Client: The target is holo-[acyl-carrier-protein] synthase from Thiotrichales: MIIGIGVDIAKVSRFEKVLERHGERFVERILHPNEQNRYQTHGQPLSFFAKRYAAKEALSKALGTGIAKGVNFNEIEVRQDENGRPFLVLHESTLEVANKLGVKNLFLSLSDEQEYAIANVVLEG

The starting nanobody is: EVQLVESGGGLVQTGDSLRLSCAASGSITGIQSMAWFRQAPGKQRELVARVFRNGKTEYADFAKVRFTISRDTAKQTVYLQMSSLRPEDTAVYYCAVEGNIRDYWGQGTQVTVSS

Folding the sequences together gives this model.
Amino acid sequence: MIIGIGVDIAKVSRFEKVLERHGERFVERILHPNEQNRYQTHGQPLSFFAKRYAAKEALSKALGTGIAKGVNFNEIEVRQDENGRPFLVLHESTLEVANKLGVKNLFLSLSDEQEYAIANVVLEG
Amino acid sequence: EVQLVESGGGLVQTGDSLRLSCAASGSITGIQSMAWFRQAPGKQRELVARVFRNGKTEYADFAKVRFTISRDTAKQTVYLQMSSLRPEDTAVYYCAVEGNIRDYWGQGTQVTVSS
């Protein structure tokens, strides 16, 4: 049974100034520590960041909470499987919120085109 | 709640072999990978070996020759065959499973290698 769906689109350039001015602090608030390590070595850091931001926003919409009520950006981790397919791992209070809603599976799709990143999240119970 | 249970640890001598096992107490949906990590006293936890859903494996440099990871997907069980053990392999060994929405960790099993 599908219990939630969320979509988000993020303009990549939106993050340019904030990452230049407040880089480490902003990154630490948005990215999970494992994502922060990948960000530091990524060849296209703006696109990397925008995709993760969109994914986390899409998840928060699928949960019905937004980034609030125990759902936090840096508790949502985008990983890749052995074929490069993205998936989400939830941590701490964000995982607890998903568990209370009966989430058993999470499906993530990421795409980007030039100036935009888009994420779609489907929650299955 | 699903738990990971490690077994097979113990005290052995240099040159001995050990086989570690780890089994899930219930069904884990969407297993992406199964892995062994270790942590020696005063050191950071480090990957030993990982097996992915498609059967690919990944080993730390120190493990490539002497250790073999394998799994039984039907039983949700992962194994670590350790050969030619050295005192430097002394550590707590942790089982880990990457699930669909979360990680699972075992409590760890002690491996002690004496000279």

Where do they meet?

Consultant: Numbering each chain sequentially, the nanobody's CDR3 lies along target strands carrying Arg79, Phe87, Leu90 and Leu106, near helical Leu95. CDR1 touches target Phe87, and CDR2 meets the target loop at Glu82. Structures and outcomes here all come from prediction, with nothing measured in a lab.

Client: Round one changes the nanobody's glutamine 32 to lysine and asparagine 54 to leucine.

Consultant: Predicted affinity is higher, making this the parent. Both keep their contacts, CDR1's Lys32 with target Phe87 and CDR2's Leu54 with target Glu82. Nanobody Arg53 loses a salt bridge to target Asp81 but escapes target Arg85's like charge, which may help.

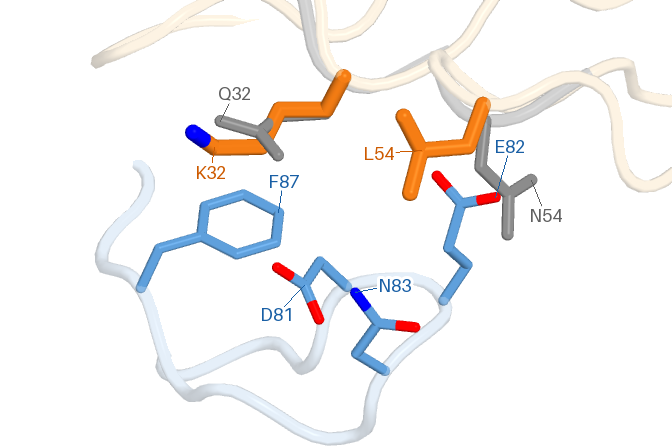
Glutamine 32 to lysine and asparagine 54 to leucine near target Glu82 and Phe87, with old side chains gray, new ones orange and the target blue. Throughout, dashed lines are the polar contacts of just the one model drawn; a bond that most other predictions lack is treated as absent in the text.

Client: What about lysine 32 to glutamine, leucine 54 to serine, asparagine 100 to threonine and isoleucine 101 to leucine?

Consultant: The ranking barely moves, so the parent stays. Ser54 hydrogen-bonds to target Glu82, Thr100 trades target Asn105 for Phe87, and nanobody Glu98 loses its salt bridge to target Arg79. Gains and losses may cancel.

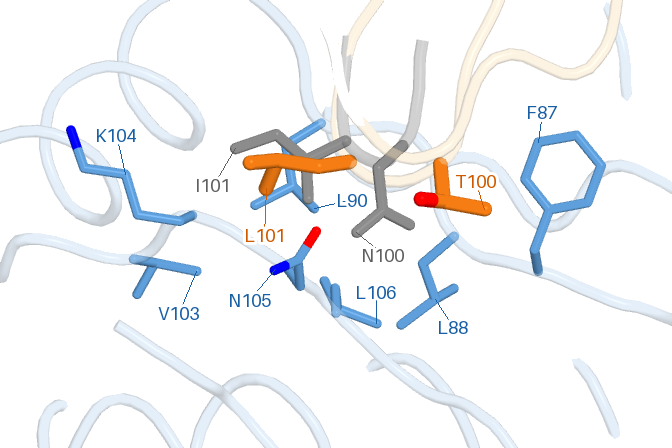
Isoleucine 101 to leucine and asparagine 100 to threonine near target Phe87 and Leu90.

Client: Threonine 29 to tryptophan, with phenylalanine 52 to asparagine?

Consultant: It ranks lower. Trp29 finds no lasting contact in CDR1. Asn52 still meets target Glu82, but losing the broad ring may cost packing.

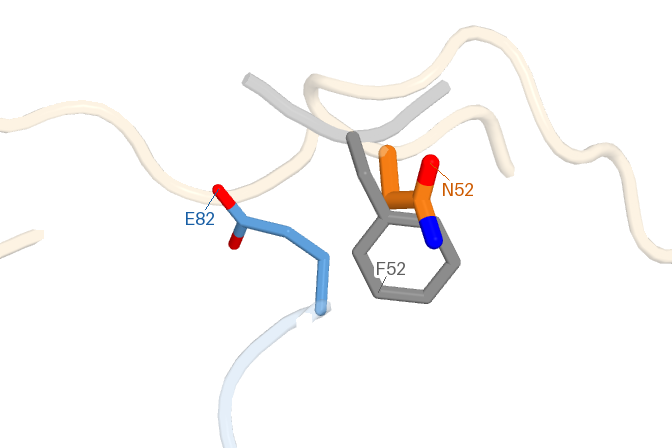
Phenylalanine 52 to asparagine beside target Glu82.

Client: Glycine 99 to threonine, in CDR3?

Consultant: The modelled interface improves, and this becomes the parent. Thr99 only grazes the target, but nanobody Thr29 gains a hydrogen bond to target Asn105, and Lys32 a salt bridge to target Asp81. Replacing flexible glycine may steady the loop.

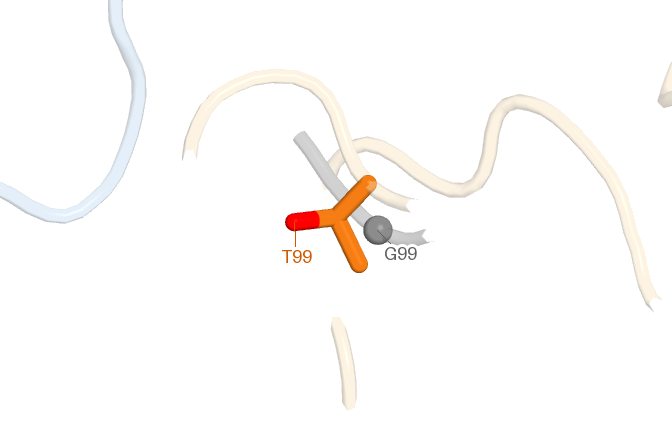
Glycine 99 to threonine, with no target residue close enough to draw.

Client: Phenylalanine 52 to leucine and glycine 55 to valine?

Consultant: Predicted affinity is far lower. Leu52 still touches target Glu82, while Val55 loses glycine's faint contact there. That hardly explains the drop; CDR2 may need the ring or glycine's flexibility.

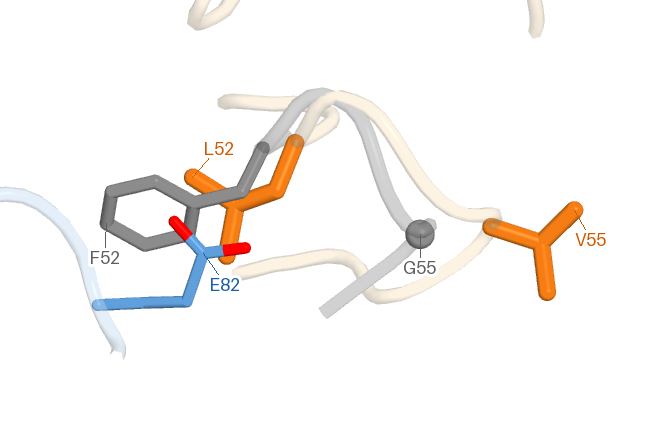
Phenylalanine 52 to leucine and glycine 55 to valine beside target Glu82.

Client: Glutamate 98 to tryptophan?

Consultant: The modelled interface deteriorates sharply. Glu98 pairs with target Arg79 and rests against Phe87; uncharged tryptophan merely leans on the arginine. Nanobody Lys32's salt bridge also goes, so lost charge pairing is a likely cause.

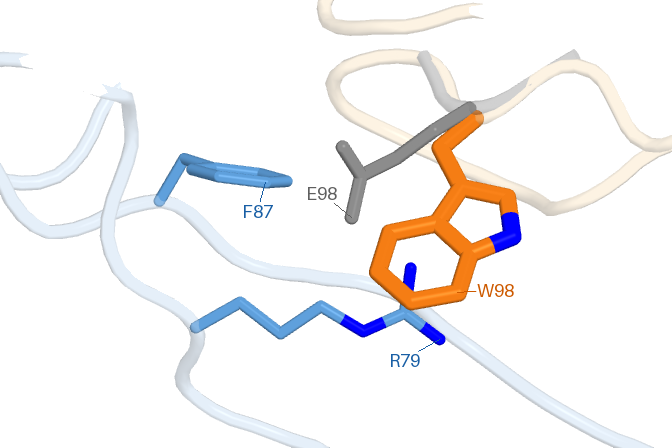
Glutamate 98 to tryptophan near target Arg79 and Phe87.

Client: Threonine 29 to serine and leucine 54 to serine?

Consultant: It ranks level with the parent, which stays. Position 29 loses its hydrogen bond to target Asn105, while position 54 swaps packing on target Glu82 for a hydrogen bond, plausibly an even trade.

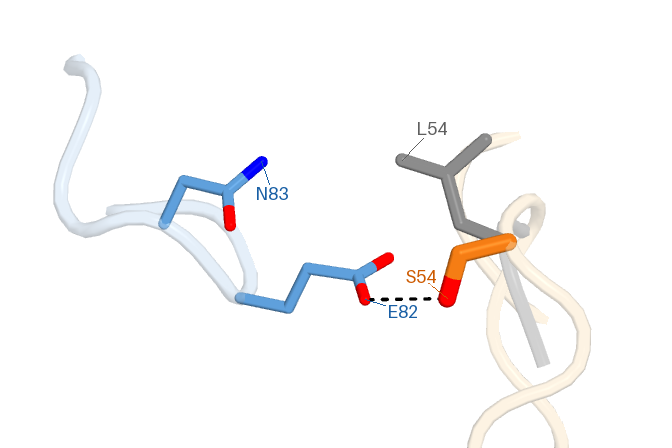
Leucine 54 to serine near target Glu82 and Asn83.

Client: Threonine 99 to tyrosine, asparagine 100 to isoleucine, isoleucine 101 to tyrosine and arginine 102 to methionine?

Consultant: This ranks far lower, with no reliable placement on the target. The parent's Ile101 nestles against target Leu90, Val103 and Leu106. Bulky rings may not fit along these strands, though no single substitution can be blamed.

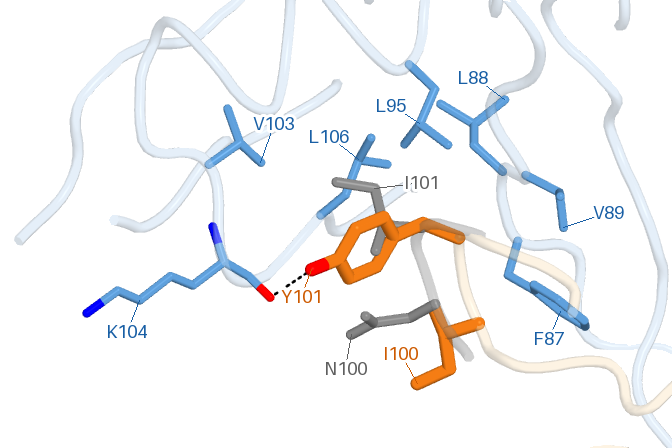
Isoleucine 101 to tyrosine and asparagine 100 to isoleucine near target Phe87 and Leu106.

Client: Threonine 29 to valine, lysine 32 to glutamine, leucine 54 to threonine and asparagine 100 to serine?

Consultant: Predicted affinity is lower. Val29 cannot keep the hydrogen bond to target Asn105, and neutral Gln32 gives up the salt bridge to target Asp81. New hydrogen bonds, including Thr54's to target Glu82, apparently fail to compensate.

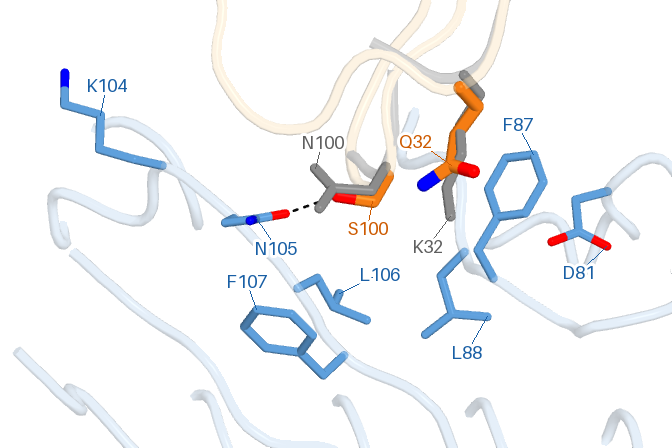
Asparagine 100 to serine and lysine 32 to glutamine near target Asp81 and Asn105.

Client: Threonine 29 to serine, glycine 30 to aspartate, glycine 55 to arginine and threonine 99 to leucine?

Consultant: The ranking falls steeply. CDR1 positions 29 and 30 lose touch with target Asn105, and nanobody Lys32's salt bridge disappears. Replacing two glycines may distort the loops.

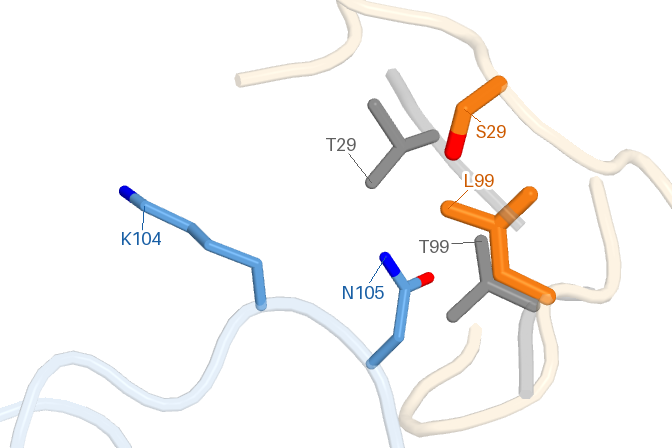
Threonine 99 to leucine and threonine 29 to serine, with target Lys104 and Asn105.

Client: Glycine 30 to aspartate, with asparagine 100 to tyrosine?

Consultant: Predicted affinity is much lower. Tyr100 lies against target Phe87, abandoning asparagine's hydrogen bond to target Asn105, and nanobody Thr29 loses its bond there too. That polar patch seems to matter.

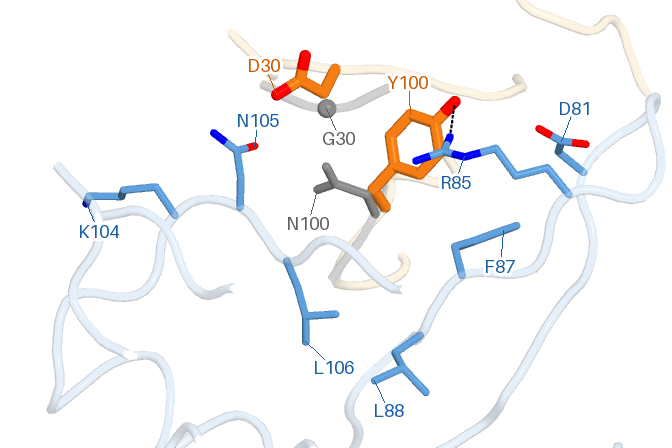
Asparagine 100 to tyrosine and glycine 30 to aspartate near target Phe87 and Asn105.

Client: Phenylalanine 52 to alanine, asparagine 100 to proline, isoleucine 101 to valine and aspartate 103 to glutamate?

Consultant: It ranks far lower, and the binding position becomes uncertain. Proline lacks a backbone NH and could disrupt CDR3's pairing with the target strands, while alanine and valine offer less packing surface.

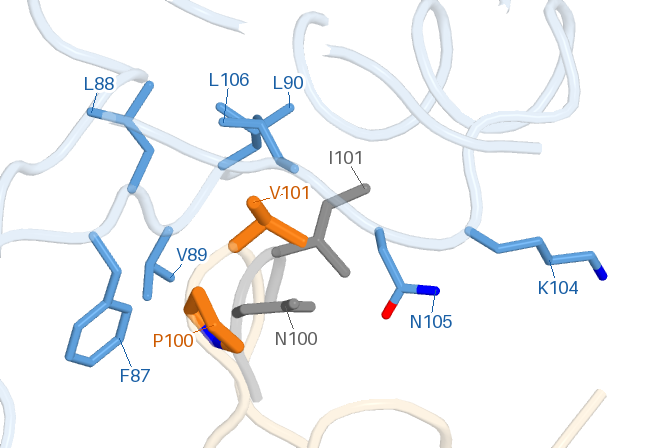
Isoleucine 101 to valine and asparagine 100 to proline, overlaid on the parent's pose near target Leu90 and Leu106.

Client: Threonine 29 to serine, phenylalanine 52 to tyrosine, leucine 54 to serine and isoleucine 101 to leucine?

Consultant: The modelled interface improves, giving a new parent. Leu101 keeps isoleucine's contacts and adds target Leu95 and Lys104, while nanobody Asn100 gains a backbone bond to target Leu106. Tyr52 still rests on target Glu82. The serines together made no difference earlier, which points toward Leu101 or Tyr52 without separating them.

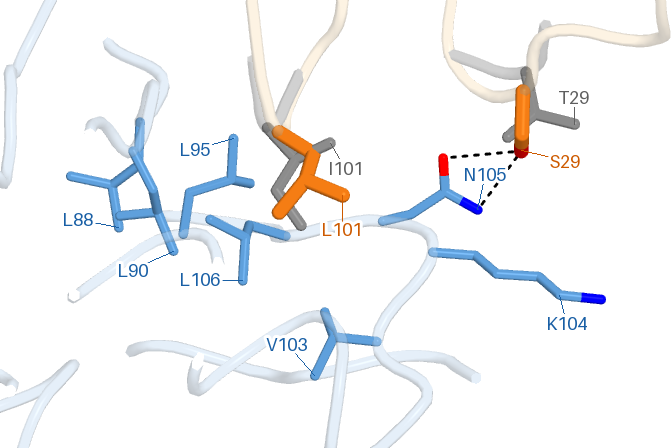
Isoleucine 101 to leucine and threonine 29 to serine near target Leu95, Asn105 and Leu106.

Client: Leucine 101 to aspartate?

Consultant: Predicted affinity is drastically lower, and no dependable pose emerges. Leucine sits among target Leu90, Leu95, Val103 and Leu106, where burying a charge is probably very costly.

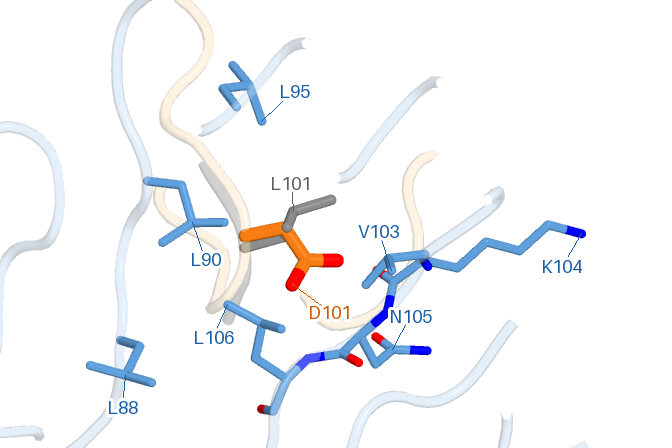
Leucine 101 to aspartate, overlaid on the parent's pose near target Leu90, Leu95 and Val103.

Client: Lysine 32 to glycine and serine 54 to asparagine?

Consultant: That ranks lower. Gly32 has no side chain to lay against target Phe87, and Asn54 touches target Glu82 without serine's hydrogen bond. Either loss could contribute.

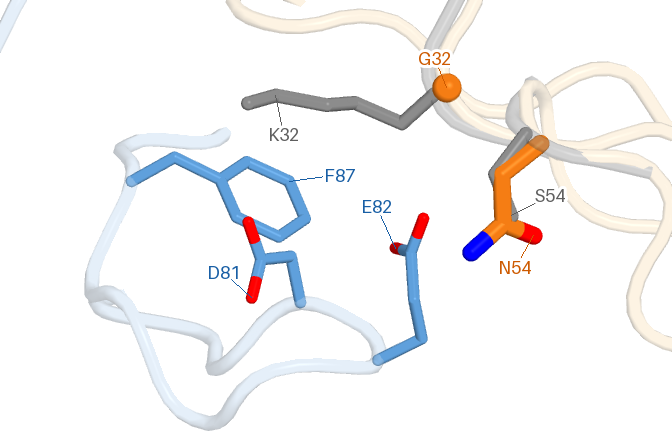
Serine 54 to asparagine and lysine 32 to glycine near target Glu82 and Phe87.

Client: Threonine 99 to methionine and aspartate 103 to tyrosine?

Consultant: The modelled interface deteriorates greatly. Tyr103 reaches target Val89 and His91, but replaces the salt bridge to target Arg79 with a hydrogen bond. Nanobody Ser29 and Asn100 also lose their bonds to the target, suggesting shifted loops.

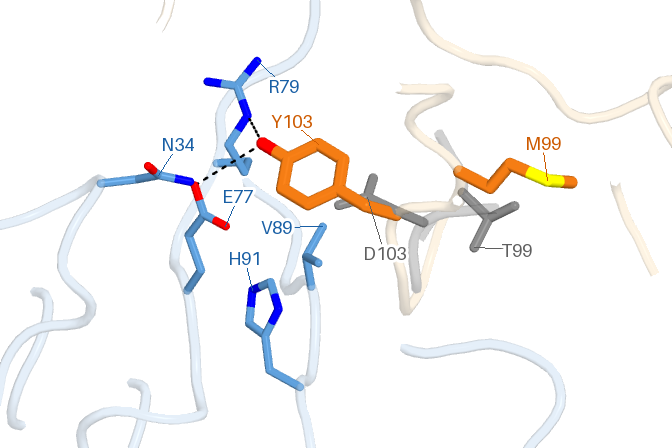
Aspartate 103 to tyrosine and threonine 99 to methionine near target Arg79, Val89 and His91.

Client: Lysine 56 to arginine, in CDR2?

Consultant: Predicted affinity is essentially unchanged, so the parent stands. Arginine turns a glancing contact with target Glu82 into a salt bridge, perhaps too exposed to water to add much.

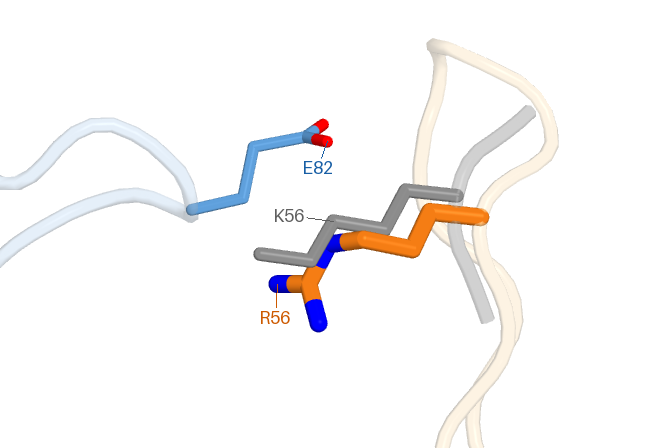
Lysine 56 to arginine beside target Glu82.

Client: Serine 29 to glutamate, tyrosine 52 to phenylalanine, asparagine 100 to glycine and arginine 102 to glutamine?

Consultant: The design ranks lower. Phe52 and Gln102 keep their contacts, but Glu29 loses the hydrogen bond to target Asn105 and Gly100 no longer packs there, a plausible cause.

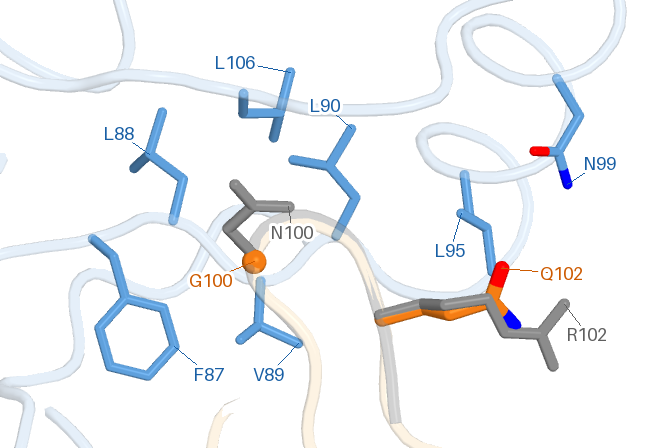
Asparagine 100 to glycine and arginine 102 to glutamine near target Leu95 and Leu106.

Client: Glycine 30 to tyrosine, tyrosine 52 to aspartate, serine 54 to threonine and glutamate 98 to aspartate?

Consultant: Predicted affinity is far lower. Asp52 brings a like charge to target Glu82, Thr54 loses contact, and the shorter Asp98 keeps target Arg79 but misses Phe87. Tyr30's new hydrogen bond to target Glu124 apparently cannot offset this.

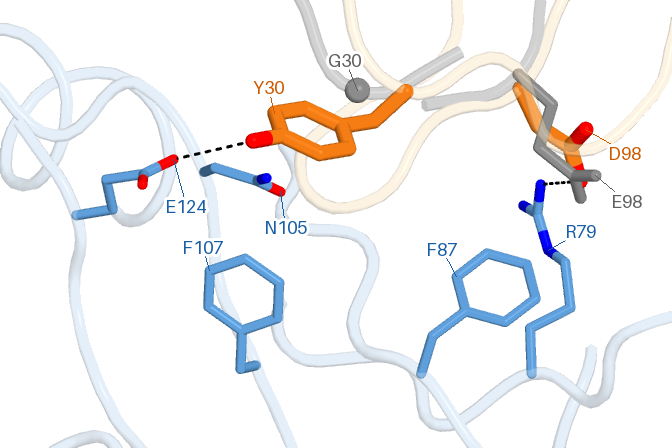
Glutamate 98 to aspartate and glycine 30 to tyrosine near target Arg79, Phe87 and Glu124.

Client: Which design ranks highest overall?

Consultant: The one from round thirteen, far above the start, with a confidently predicted interface: EVQLVESGGGLVQTGDSLRLSCAASGSISGIKSMAWFRQAPGKQRELVARVYRSGKTEYADFAKVRFTISRDTAKQTVYLQMSSLRPEDTAVYYCAVETNLRDYWGQGTQVTVSS

It carries Ser29, Lys32, Tyr52, Ser54, Thr99 and Leu101.

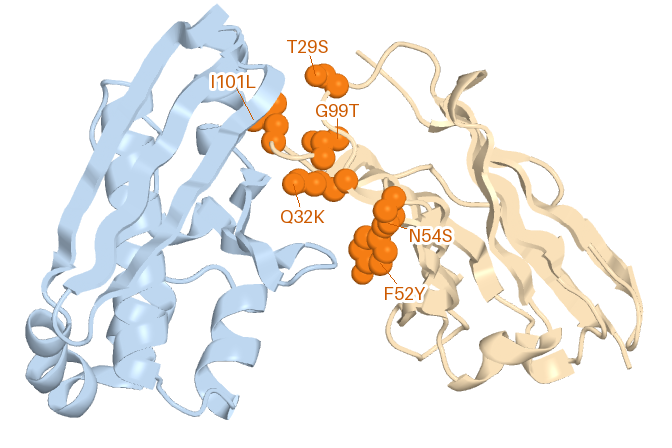
The final complex, target pale blue and nanobody pale orange, with changed side chains as orange spheres.

Client: So what does this target want?

Consultant: The predictions favor an aliphatic residue such as leucine at nanobody position 101, filling the target's hydrophobic patch while its backbone pairs with Leu90. Acidic Glu98 and Asp103 should flank target Arg79, and Thr99 does better than glycine. Small polar residues, Ser29 and Asn100, suit target Asn105, and Lys32 covers target Phe87. Against target Glu82, the predictions favor an aromatic ring at 52, with serine or leucine at 54.

They disfavor charge at 101 and tryptophan at 98. Less certainly, since these substitutions come in groups, avoid acid at 52, bulky residues at 99 or 100, proline at 100, and replacing Gly30 or Gly55.